The starting design is an antibody Fv directed at a DUF397 domain-containing protein from Streptomycetaceae. Structures and binding outcomes here are all predictions, with no experiment behind them.

Target: MTIANGIPSDEIAGVTWLKAQASLGAGECVEVASLPGGEVAVRNSRHPEGPALIFTKAELRAFLEGAKSSEFDGIAA

Starting design: VH: EVQLVQSGAEVKKPGSSVKVSCKASGYTIEGSAVHWVRQAPGQSLEWIGYILPYVGVTDYNQKFKNRATLTVDNPTNTAYMELSSLRSEDTAFYYCVNFYDDDLYWGQGTLVTVSS VL: DIQLTQSPSTLSASVGDRVTITCRASESISRLGINYLTWFQQKPGKAPKLLMYAADNLQSGVPSRFSGSGSGTEFTLTISSLQPDDFATYYCQQALNLRWSFGQGTKVEVK

This is the structural model for those sequences.
């Protein structure tokens, strides 16, 4: 199962899209899903028909470590 | 129709356990937390804990950490809350709450009565 | 854990009155521009109903006479002109780090 960058998110079958509870009621959030092949998908919940970005688990882990360390907080300010 | 349907009222003796079910209809329980909240008659709301259904991770209010157990059975789309070593002060309405599609859905509530 | 204190605990009011309820958190519940404060309305025998989220955003289907404000540790819910349907108990709730706390509630009752 090969899922490439830019795939329409609604064409990725059989996955659960996760979003943070901080997005309660906002309708706008980053969503992530684990793919059967061991990769991860990221999408914009406002555009469920829009493109998904596909990352390795290692790439997502590095991003999560940076986020937990506040490396990206300035972009969200 | 999107809703959470809980199991029926329970009458229990002190020292026993209760297990309340919460079945989602109209959607699949997702990667959002299922929270459990209780309310004793005439009292305020009290948070028990949450479970993340996709990964099974739980966290609890310290008051309940040694007595509450939260689980999910994904094939049946049902969350469970078990409370052990029941006391009369555990008499309350118990609610499951789940975030779906930008809203919070509450179960209808389950009255658990603990009496001698 | 973060404690929420509401004031007043009980409020007697008449239809048409402006009602203000406050919620104070024991520590800041604002992070990265997000206020982790929710308001619920509850009537006897019913589950709580979501009223406001992120402190100042009105939930869909809630009348515009409800408004919220605040950040950090101090938050308010205002009903600009109280209606008969608004006699109820109101709870603030925080959700920072997925750990929930509730205020003790404010009962709004007929004068």
């Amino acid at each position: 199962m090969t899922i490439a960058n830019g795939i329409p998110s609604d064409e990725i079958a059989g996955v659960t899209w996760l979003k943070a509870q901080a997005s309660l009621g906002a309708g706008e959030c980053v969503e992530v899903a684990s793919l059967p092949g061991g990769e991860v998908a990221v999408r914009n919940s406002r555009h469920p028909e829009g493109p998904a970005l596909i990352f390795t688990k290692a790439e997502l882990r590095a991003f999560l470590e940076g986020a937990k360390s506040s490396e990206f907080d300035g972009i969200a300010a | 129709e999107v809703q959470l349907v809980q199991s029926g009222a329970e009458v229990k003796k002190p020292g026993s356990s209760v297990k309340v079910s919460c079945k989602a209809s109209g959607y699949t329980i997702e990667g959002s937390a299922v929270h459990w909240v209780r309310q004793a008659p005439g009292q305020s709301l009290e948070w028990i804990g949450y479970i993340l259904p996709y990964v099974g991770v739980t966290d609890y209010n310290q008051k309940f950490k040694n007595r509450a157990t939260l689980t999910v059975d994904n094939p049946t789309n049902t969350a469970y809350m078990e409370l052990s070593s029941l006391r009369s002060e555990d008499t309350a309405f118990y609610y499951c709450v789940n975030f779906y599609d930008d809203d919070l859905y509450w179960g209808q509530g389950t009255l658990v009565t603990v009496s001698s | 854990d973060i404690q929420l204190t509401q004031s007043p605990s009980t409020l007697s009011a008449s239809v048409g009155d402006r009602v203000t309820i406050t919620c104070r958190a024991s520590e800041s519940i604002s992070r990265l521009g997000i206020n982790y404060l929710t308001w619920f309305q509850q009537k006897p025998g019913k589950a709580p109903k979501l009223l406001m989220y992120a402190a100042d955003n009105l939930q869909s289907g809630v009348p515009s006479r409800f408004s919220g404000s605040g950040s950090g540790t101090e938050f308010t819910l205002t009903i600009s002109s109280l209606q008969p349907d608004d006699f109820a108990t109101y709870y603030c709730q925080q959700a920072l780090n997925l750990r929930w706390s509730f205020g003790q509630g404010t009962k709004v009752e007929v004068k």

Numbering is sequential along each chain, and antibody residues are labelled VH or VL.

The Fv sits on the target loop running from Thr16 to Cys29. In CDR-H3, VH Phe99 lies against target Lys19 and Leu24, VH Leu104 meets Leu24, and VH Asp102 forms a salt bridge with Lys19. VH His35 hydrogen-bonds to target Gln21, and VH Tyr54 covers Thr16 and Leu18. VL Tyr36, Tyr53 and Leu98 contact target Ala22, Leu24–Gly25 and Gln21 respectively, while VL Leu32 reaches helical Asp73.

## Mutant 1

VH Glu30 to Met, VH Asp102 to Phe and VL Gln59 to Met greatly improve predicted binding, making this the current lead. VH Phe102 gives up the salt bridge but spreads across target Lys19, Ser23 and Gly27–Cys29, with a backbone hydrogen bond to Gly25. VH Phe99 picks up target Ser23, and VL Leu50 picks up Leu24. Both methionines only graze the target, so the ring is the likeliest contributor, though it is not tested alone.

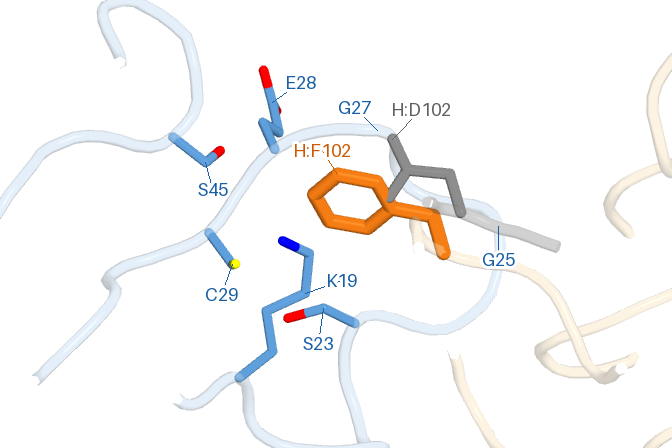
VH Asp102 to Phe near target Lys19, Ser23 and Gly27–Cys29, with the old side chain gray, the new one orange and target residues blue. Here and below, any dashes link polar atoms that lie close in one sampled model; the discussion ignores those that don't recur across predictions.

## Mutant 2

With VH Ser32 to Gly, VH Ala33 to Pro and VL Tyr53 to Trp, the design ranks higher and becomes the current lead. At framework position VL 53, the larger ring loses a hydrogen bond to the target Gly25 backbone but extends coverage from Leu24–Gly25 to Ala26. The VH edits add no contact, and VH Phe99 loses target Ser23. Broader coverage may explain the gain, as might a change in CDR-H1 shape.

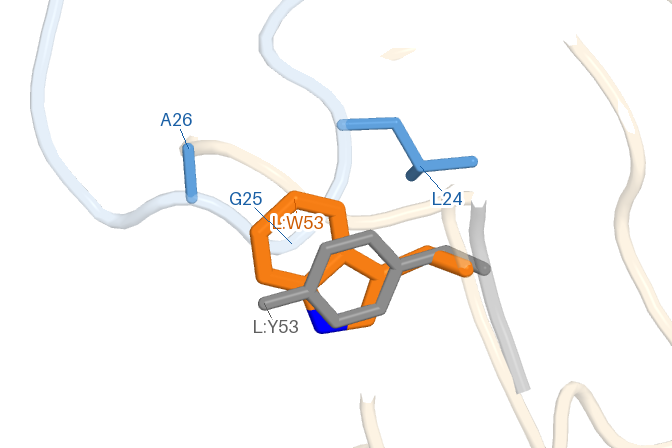
VL Tyr53 to Trp beside target Leu24, Gly25 and Ala26.

## Mutant 3

The reversions VH Met30 to Glu, VH Phe102 to Asp and VL Trp53 to Tyr come out far behind in the prediction. The Lys19 salt bridge and Gly25 hydrogen bond return, and VH Glu30 bonds to target Thr16, but packing on target Ser23, Ala26, Glu28 and Cys29 goes. Polar bonds, which compete with water, apparently cannot replace that surface.

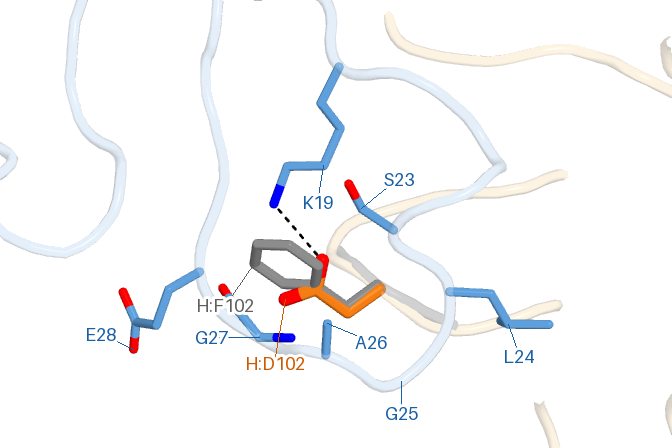
VH Phe102 to Asp with target Lys19 and Ser23–Glu28.

## Mutant 4

Combining VH Met30 to Gly, VL Leu32 to Gly and VL Trp53 to Tyr sharply reduces predicted binding. VL Gly32 has no side chain to reach target Asp73, and VL Tyr53 regains its hydrogen bond but uncovers Ala26. VH 30 stays marginal. Both VL losses could contribute.

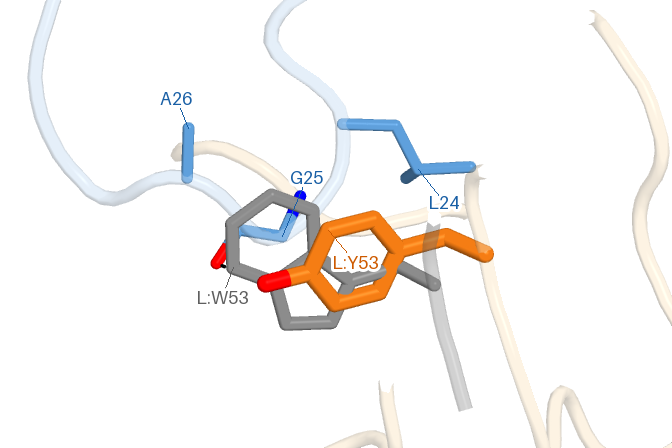
VL Trp53 to Tyr alongside target Leu24–Ala26.

## Mutant 5

VH Pro33 to Asn, VH Phe99 to Leu and VL Leu32 to Asn rank far lower. No reliable pose emerges, so new contacts are unknown. In the current lead, VH Phe99 spans target Lys19–Gln21 and Leu24, a reach leucine may lack.

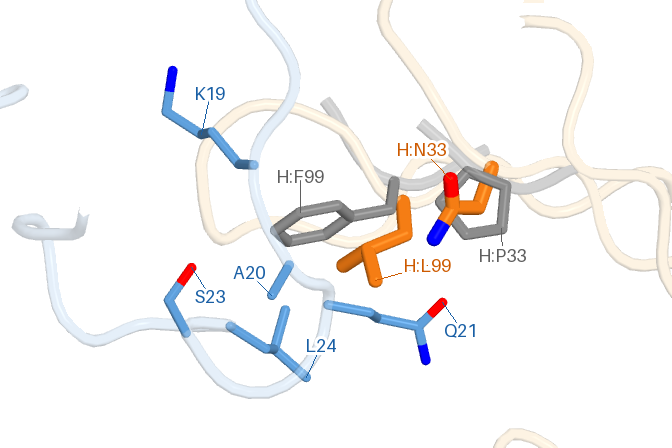
VH Phe99 to Leu and VH Pro33 to Asn, overlaid on the earlier pose, near target Lys19–Gln21 and Leu24.

## Mutant 6

The mutant with VH Met30 to Asn, VH Phe99 to Asn and VH Phe102 to Trp badly underperforms in silico. Small, polar VH Asn99 only brushes target Gln21 and Leu24. VH Trp102 reaches target Gly25 and Ser45 but leaves Ser23, Glu28 and Cys29. A new contact between VL Ile34 and target Ala22 evidently does not compensate.

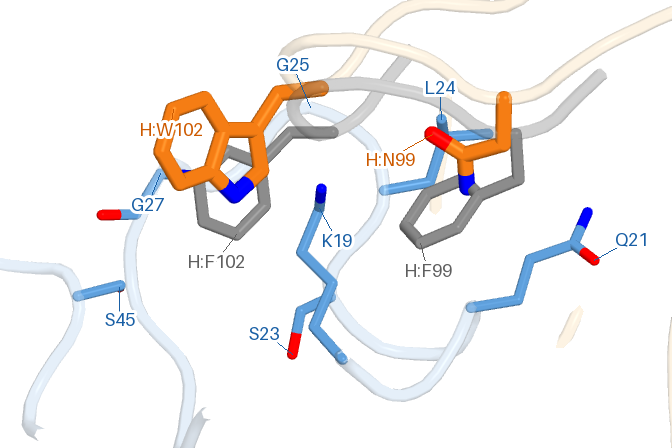
VH Phe102 to Trp and VH Phe99 to Asn among target Lys19, Gln21, Leu24, Gly27 and Ser45.

## Mutant 7

Together, VH Phe102 to Tyr, VL Leu32 to Lys and VL Met59 to Asn are predicted to be strongly deleterious. Each makes a nonpolar position more polar. Lysine could in principle pair with target Asp73, but the docking is too uncertain to show this or locate the fault.

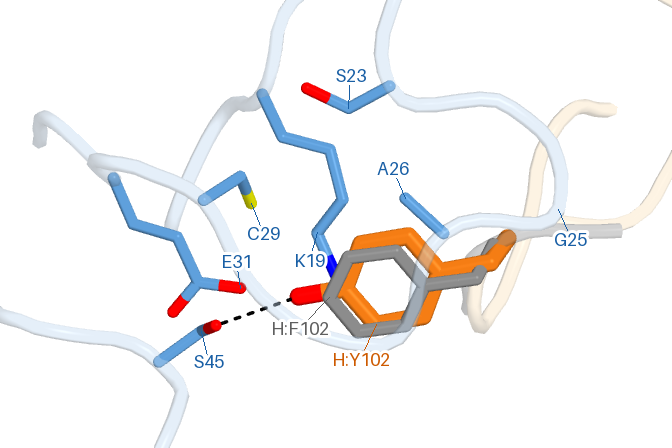
VH Phe102 to Tyr with target Lys19, Ser23, Cys29 and Ser45.

## Mutant 8

VH Phe99 to Leu, VH Phe102 to Asp and VL Met59 to Asn leave predicted binding much reduced. The complex cannot be placed with confidence, plausibly because both CDR-H3 rings that rest on the target loop are gone.

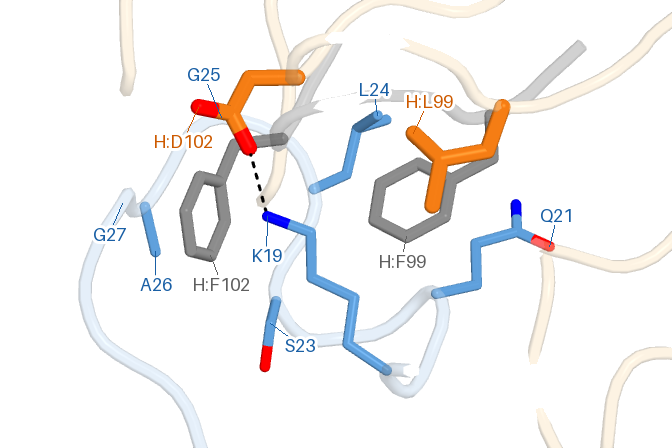
VH Phe102 to Asp and VH Phe99 to Leu near target Lys19, Gln21 and Ser23–Gly27.

## Mutant 9

Editing VH Asp101 to Asn, VH Phe102 to Met and VH Asp103 to Leu ranks the design far lower. VH Met102 keeps most of the ring's contacts, losing target Glu28, while its neighbours remain marginal. The contacts alone hardly explain the drop. A flexible side chain may fit less snugly, or removing negative charge near target Lys19 may matter.

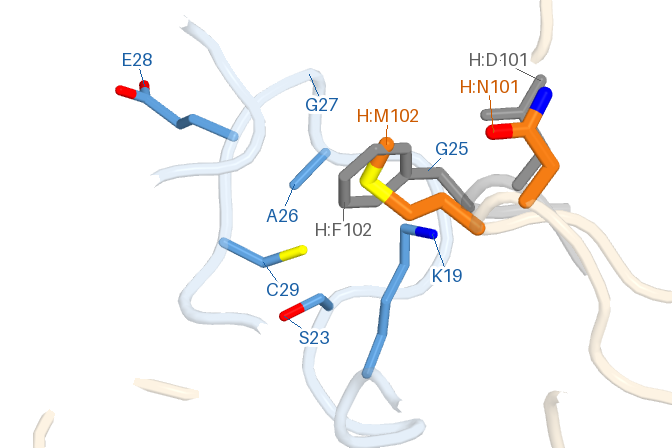
VH Phe102 to Met and VH Asp101 to Asn by target Lys19, Ser23 and Gly27–Cys29.

## Mutant 10

VL Leu32 to Ile is predicted to be neutral and is not carried forward. Isoleucine keeps target Asp73 and adds Ala76, suggesting that either branched hydrophobe suits this helix.

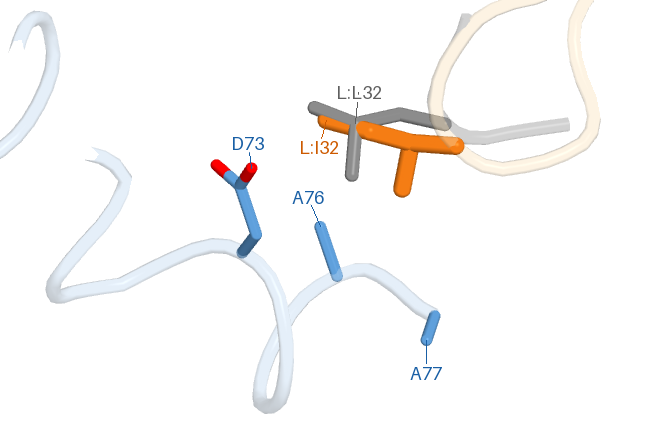
VL Leu32 to Ile next to target Asp73, Ala76 and Ala77.

## Mutant 11

With VH Gly31 to Leu, VH Phe102 to Tyr and VL Leu98 to Phe, the design falls far behind in the prediction. It finds no dependable pose. All three edits add bulk, so crowding is possible, for instance where VH Gly31 skirts target Thr16–Lys19 or VL Leu98 meets Gln21.

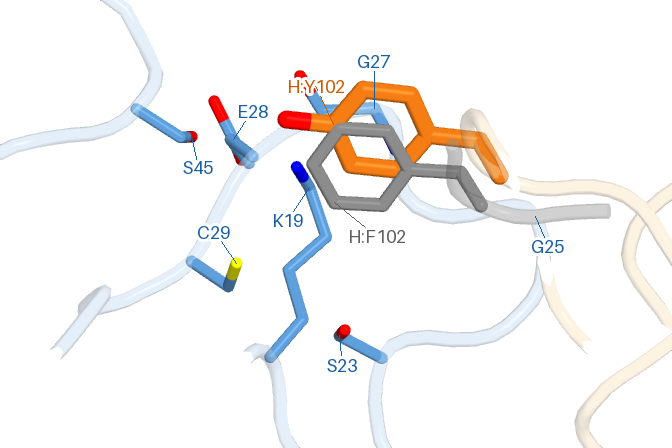
VH Phe102 to Tyr, overlaid on the earlier pose, near target Lys19, Gly27–Cys29 and Ser45.

## Mutant 12

VH Pro33 to Gln, VL Leu32 to Lys and VL Trp53 to Gln underperform heavily in silico. The binding mode is unresolved. Glutamine lacks the flat face that VL Trp53 lays over target Leu24–Ala26, but the other edits may share the blame.

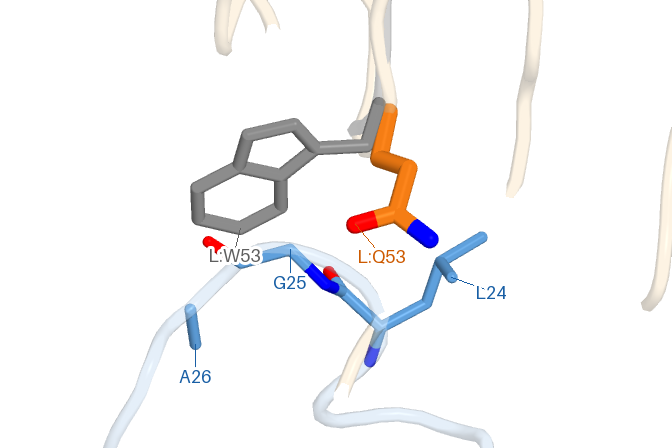
VL Trp53 to Gln, overlaid on the earlier pose, beside target Leu24–Ala26.

## Mutant 13

VL Ile29 to Leu improves predicted binding and is carried into the current lead. Neither side chain steadily touches the target, but VL Trp100 now rests against target Gln21. The effect seems indirect, perhaps through CDR-L1 packing that repositions CDR-L3.

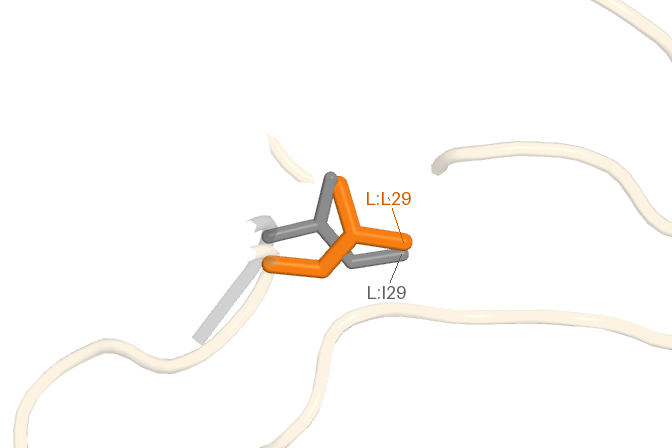
VL Ile29 to Leu, with no target residue close enough to draw.

## Mutant 14

VH Phe99 to Tyr, VH Phe102 to Tyr and VL Tyr36 to Pro are predicted to be highly deleterious. The new tyrosines keep the ring contacts and add hydrogen bonds, VH 99 to the target Ala20 backbone and VH 102 to Ser45. However, VL Pro36 loses target Ala22, and VL Trp100 loses Gln21. Proline may distort CDR-L1, though a cost from the hydroxyls cannot be excluded.

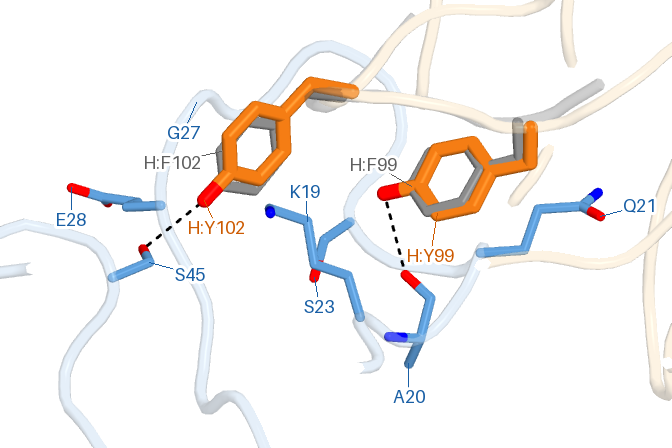
VH Phe99 to Tyr and VH Phe102 to Tyr with target Lys19–Gln21, Gly27 and Ser45.

## Mutant 15

The combination of VH Phe99 to Asn, VL Leu32 to Trp and VL Thr38 to Gly ranks much lower. No trustworthy pose is available to explain it, though asparagine at VH 99 already made poor contact in mutant 6.

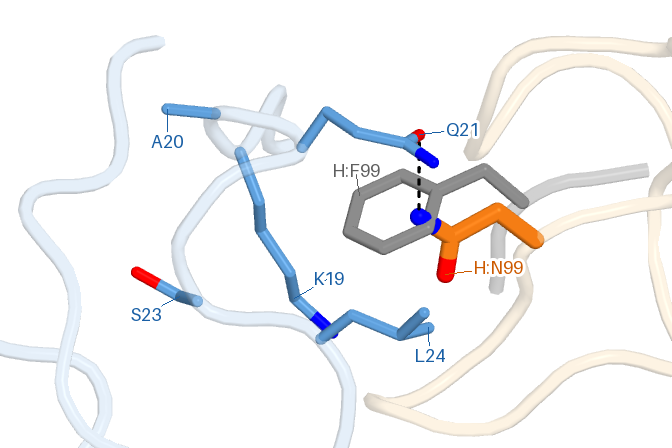
VH Phe99 to Asn near target Lys19–Gln21, Ser23 and Leu24.

## Mutant 16

On its own, VH Phe99 to Leu greatly reduces predicted binding. Leucine keeps target Gln21 and Leu24 but loses Lys19 and Ala20. Hydrophobicity therefore seems insufficient without the ring's reach, and this edit could account for much of the loss in mutants 5 and 8.

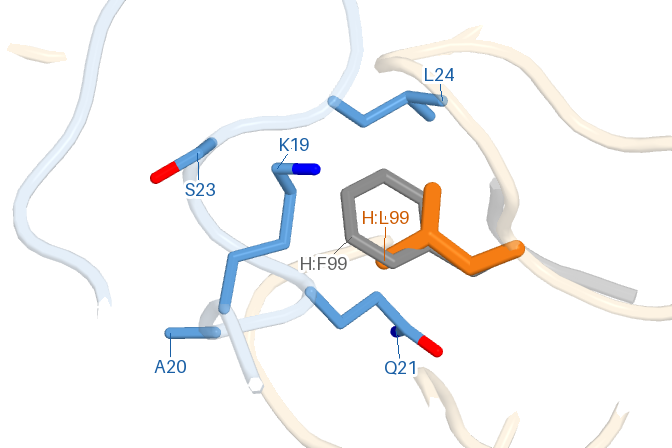
VH Phe99 to Leu with target Lys19–Gln21, Ser23 and Leu24.

## Mutant 17

VH Gly31 to Ala leaves predicted binding essentially unchanged and is not kept. Both residues skim target Thr16–Lys19, so a methyl group appears to fit without adding anything.

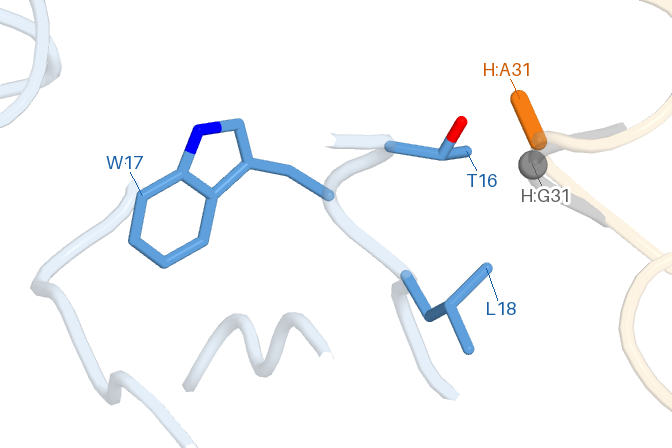
VH Gly31 to Ala beside target Thr16, Trp17 and Leu18.

## What the target wants

The best design is mutant 13, which has a confidently predicted interface and far outperforms the start in silico. It carries VH Met30, Gly32, Pro33 and Phe102, with VL Leu29, Trp53 and Met59.

Final design: VH: EVQLVQSGAEVKKPGSSVKVSCKASGYTIMGGPVHWVRQAPGQSLEWIGYILPYVGVTDYNQKFKNRATLTVDNPTNTAYMELSSLRSEDTAFYYCVNFYDFDLYWGQGTLVTVSS VL: DIQLTQSPSTLSASVGDRVTITCRASESLSRLGINYLTWFQQKPGKAPKLLMWAADNLMSGVPSRFSGSGSGTEFTLTISSLQPDDFATYYCQQALNLRWSFGQGTKVEVK

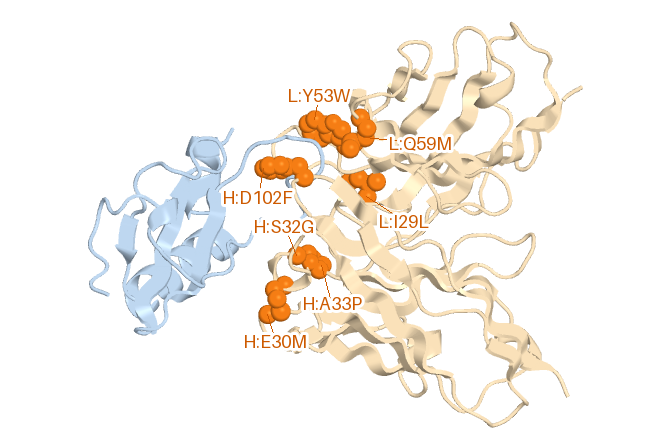
The final complex, with the target pale blue, the Fv pale orange and side chains that differ from the start as orange spheres.

The predictions favor broad aromatic surfaces against the target's Lys19–Cys29 loop, where small residues leave the backbone accessible. The firmest case is phenylalanine at VH 99. Phenylalanine at VH 102 and tryptophan at VL 53 are also favored, though only tested alongside other edits.

Around these, the modelled interface relies on VH His35 as a hydrogen-bond partner for target Gln21, with VL Leu98 and Trp100 packed against the same residue. VH Leu104 and VL Leu50 give target Leu24 nonpolar neighbours, while VH Tyr54 and VL Tyr36 cover Thr16/Leu18 and Ala22. Leucine or isoleucine suits VL 32, glycine or alanine suits VH 31, and leucine is preferred at VL 29.

The predictions argue against shrinking the central rings or trading their coverage for salt bridges and hydrogen bonds. Mutants with glycine, polar residues or tryptophan at VL 32, or proline at VL 36, also rank far lower, although those edits are never isolated.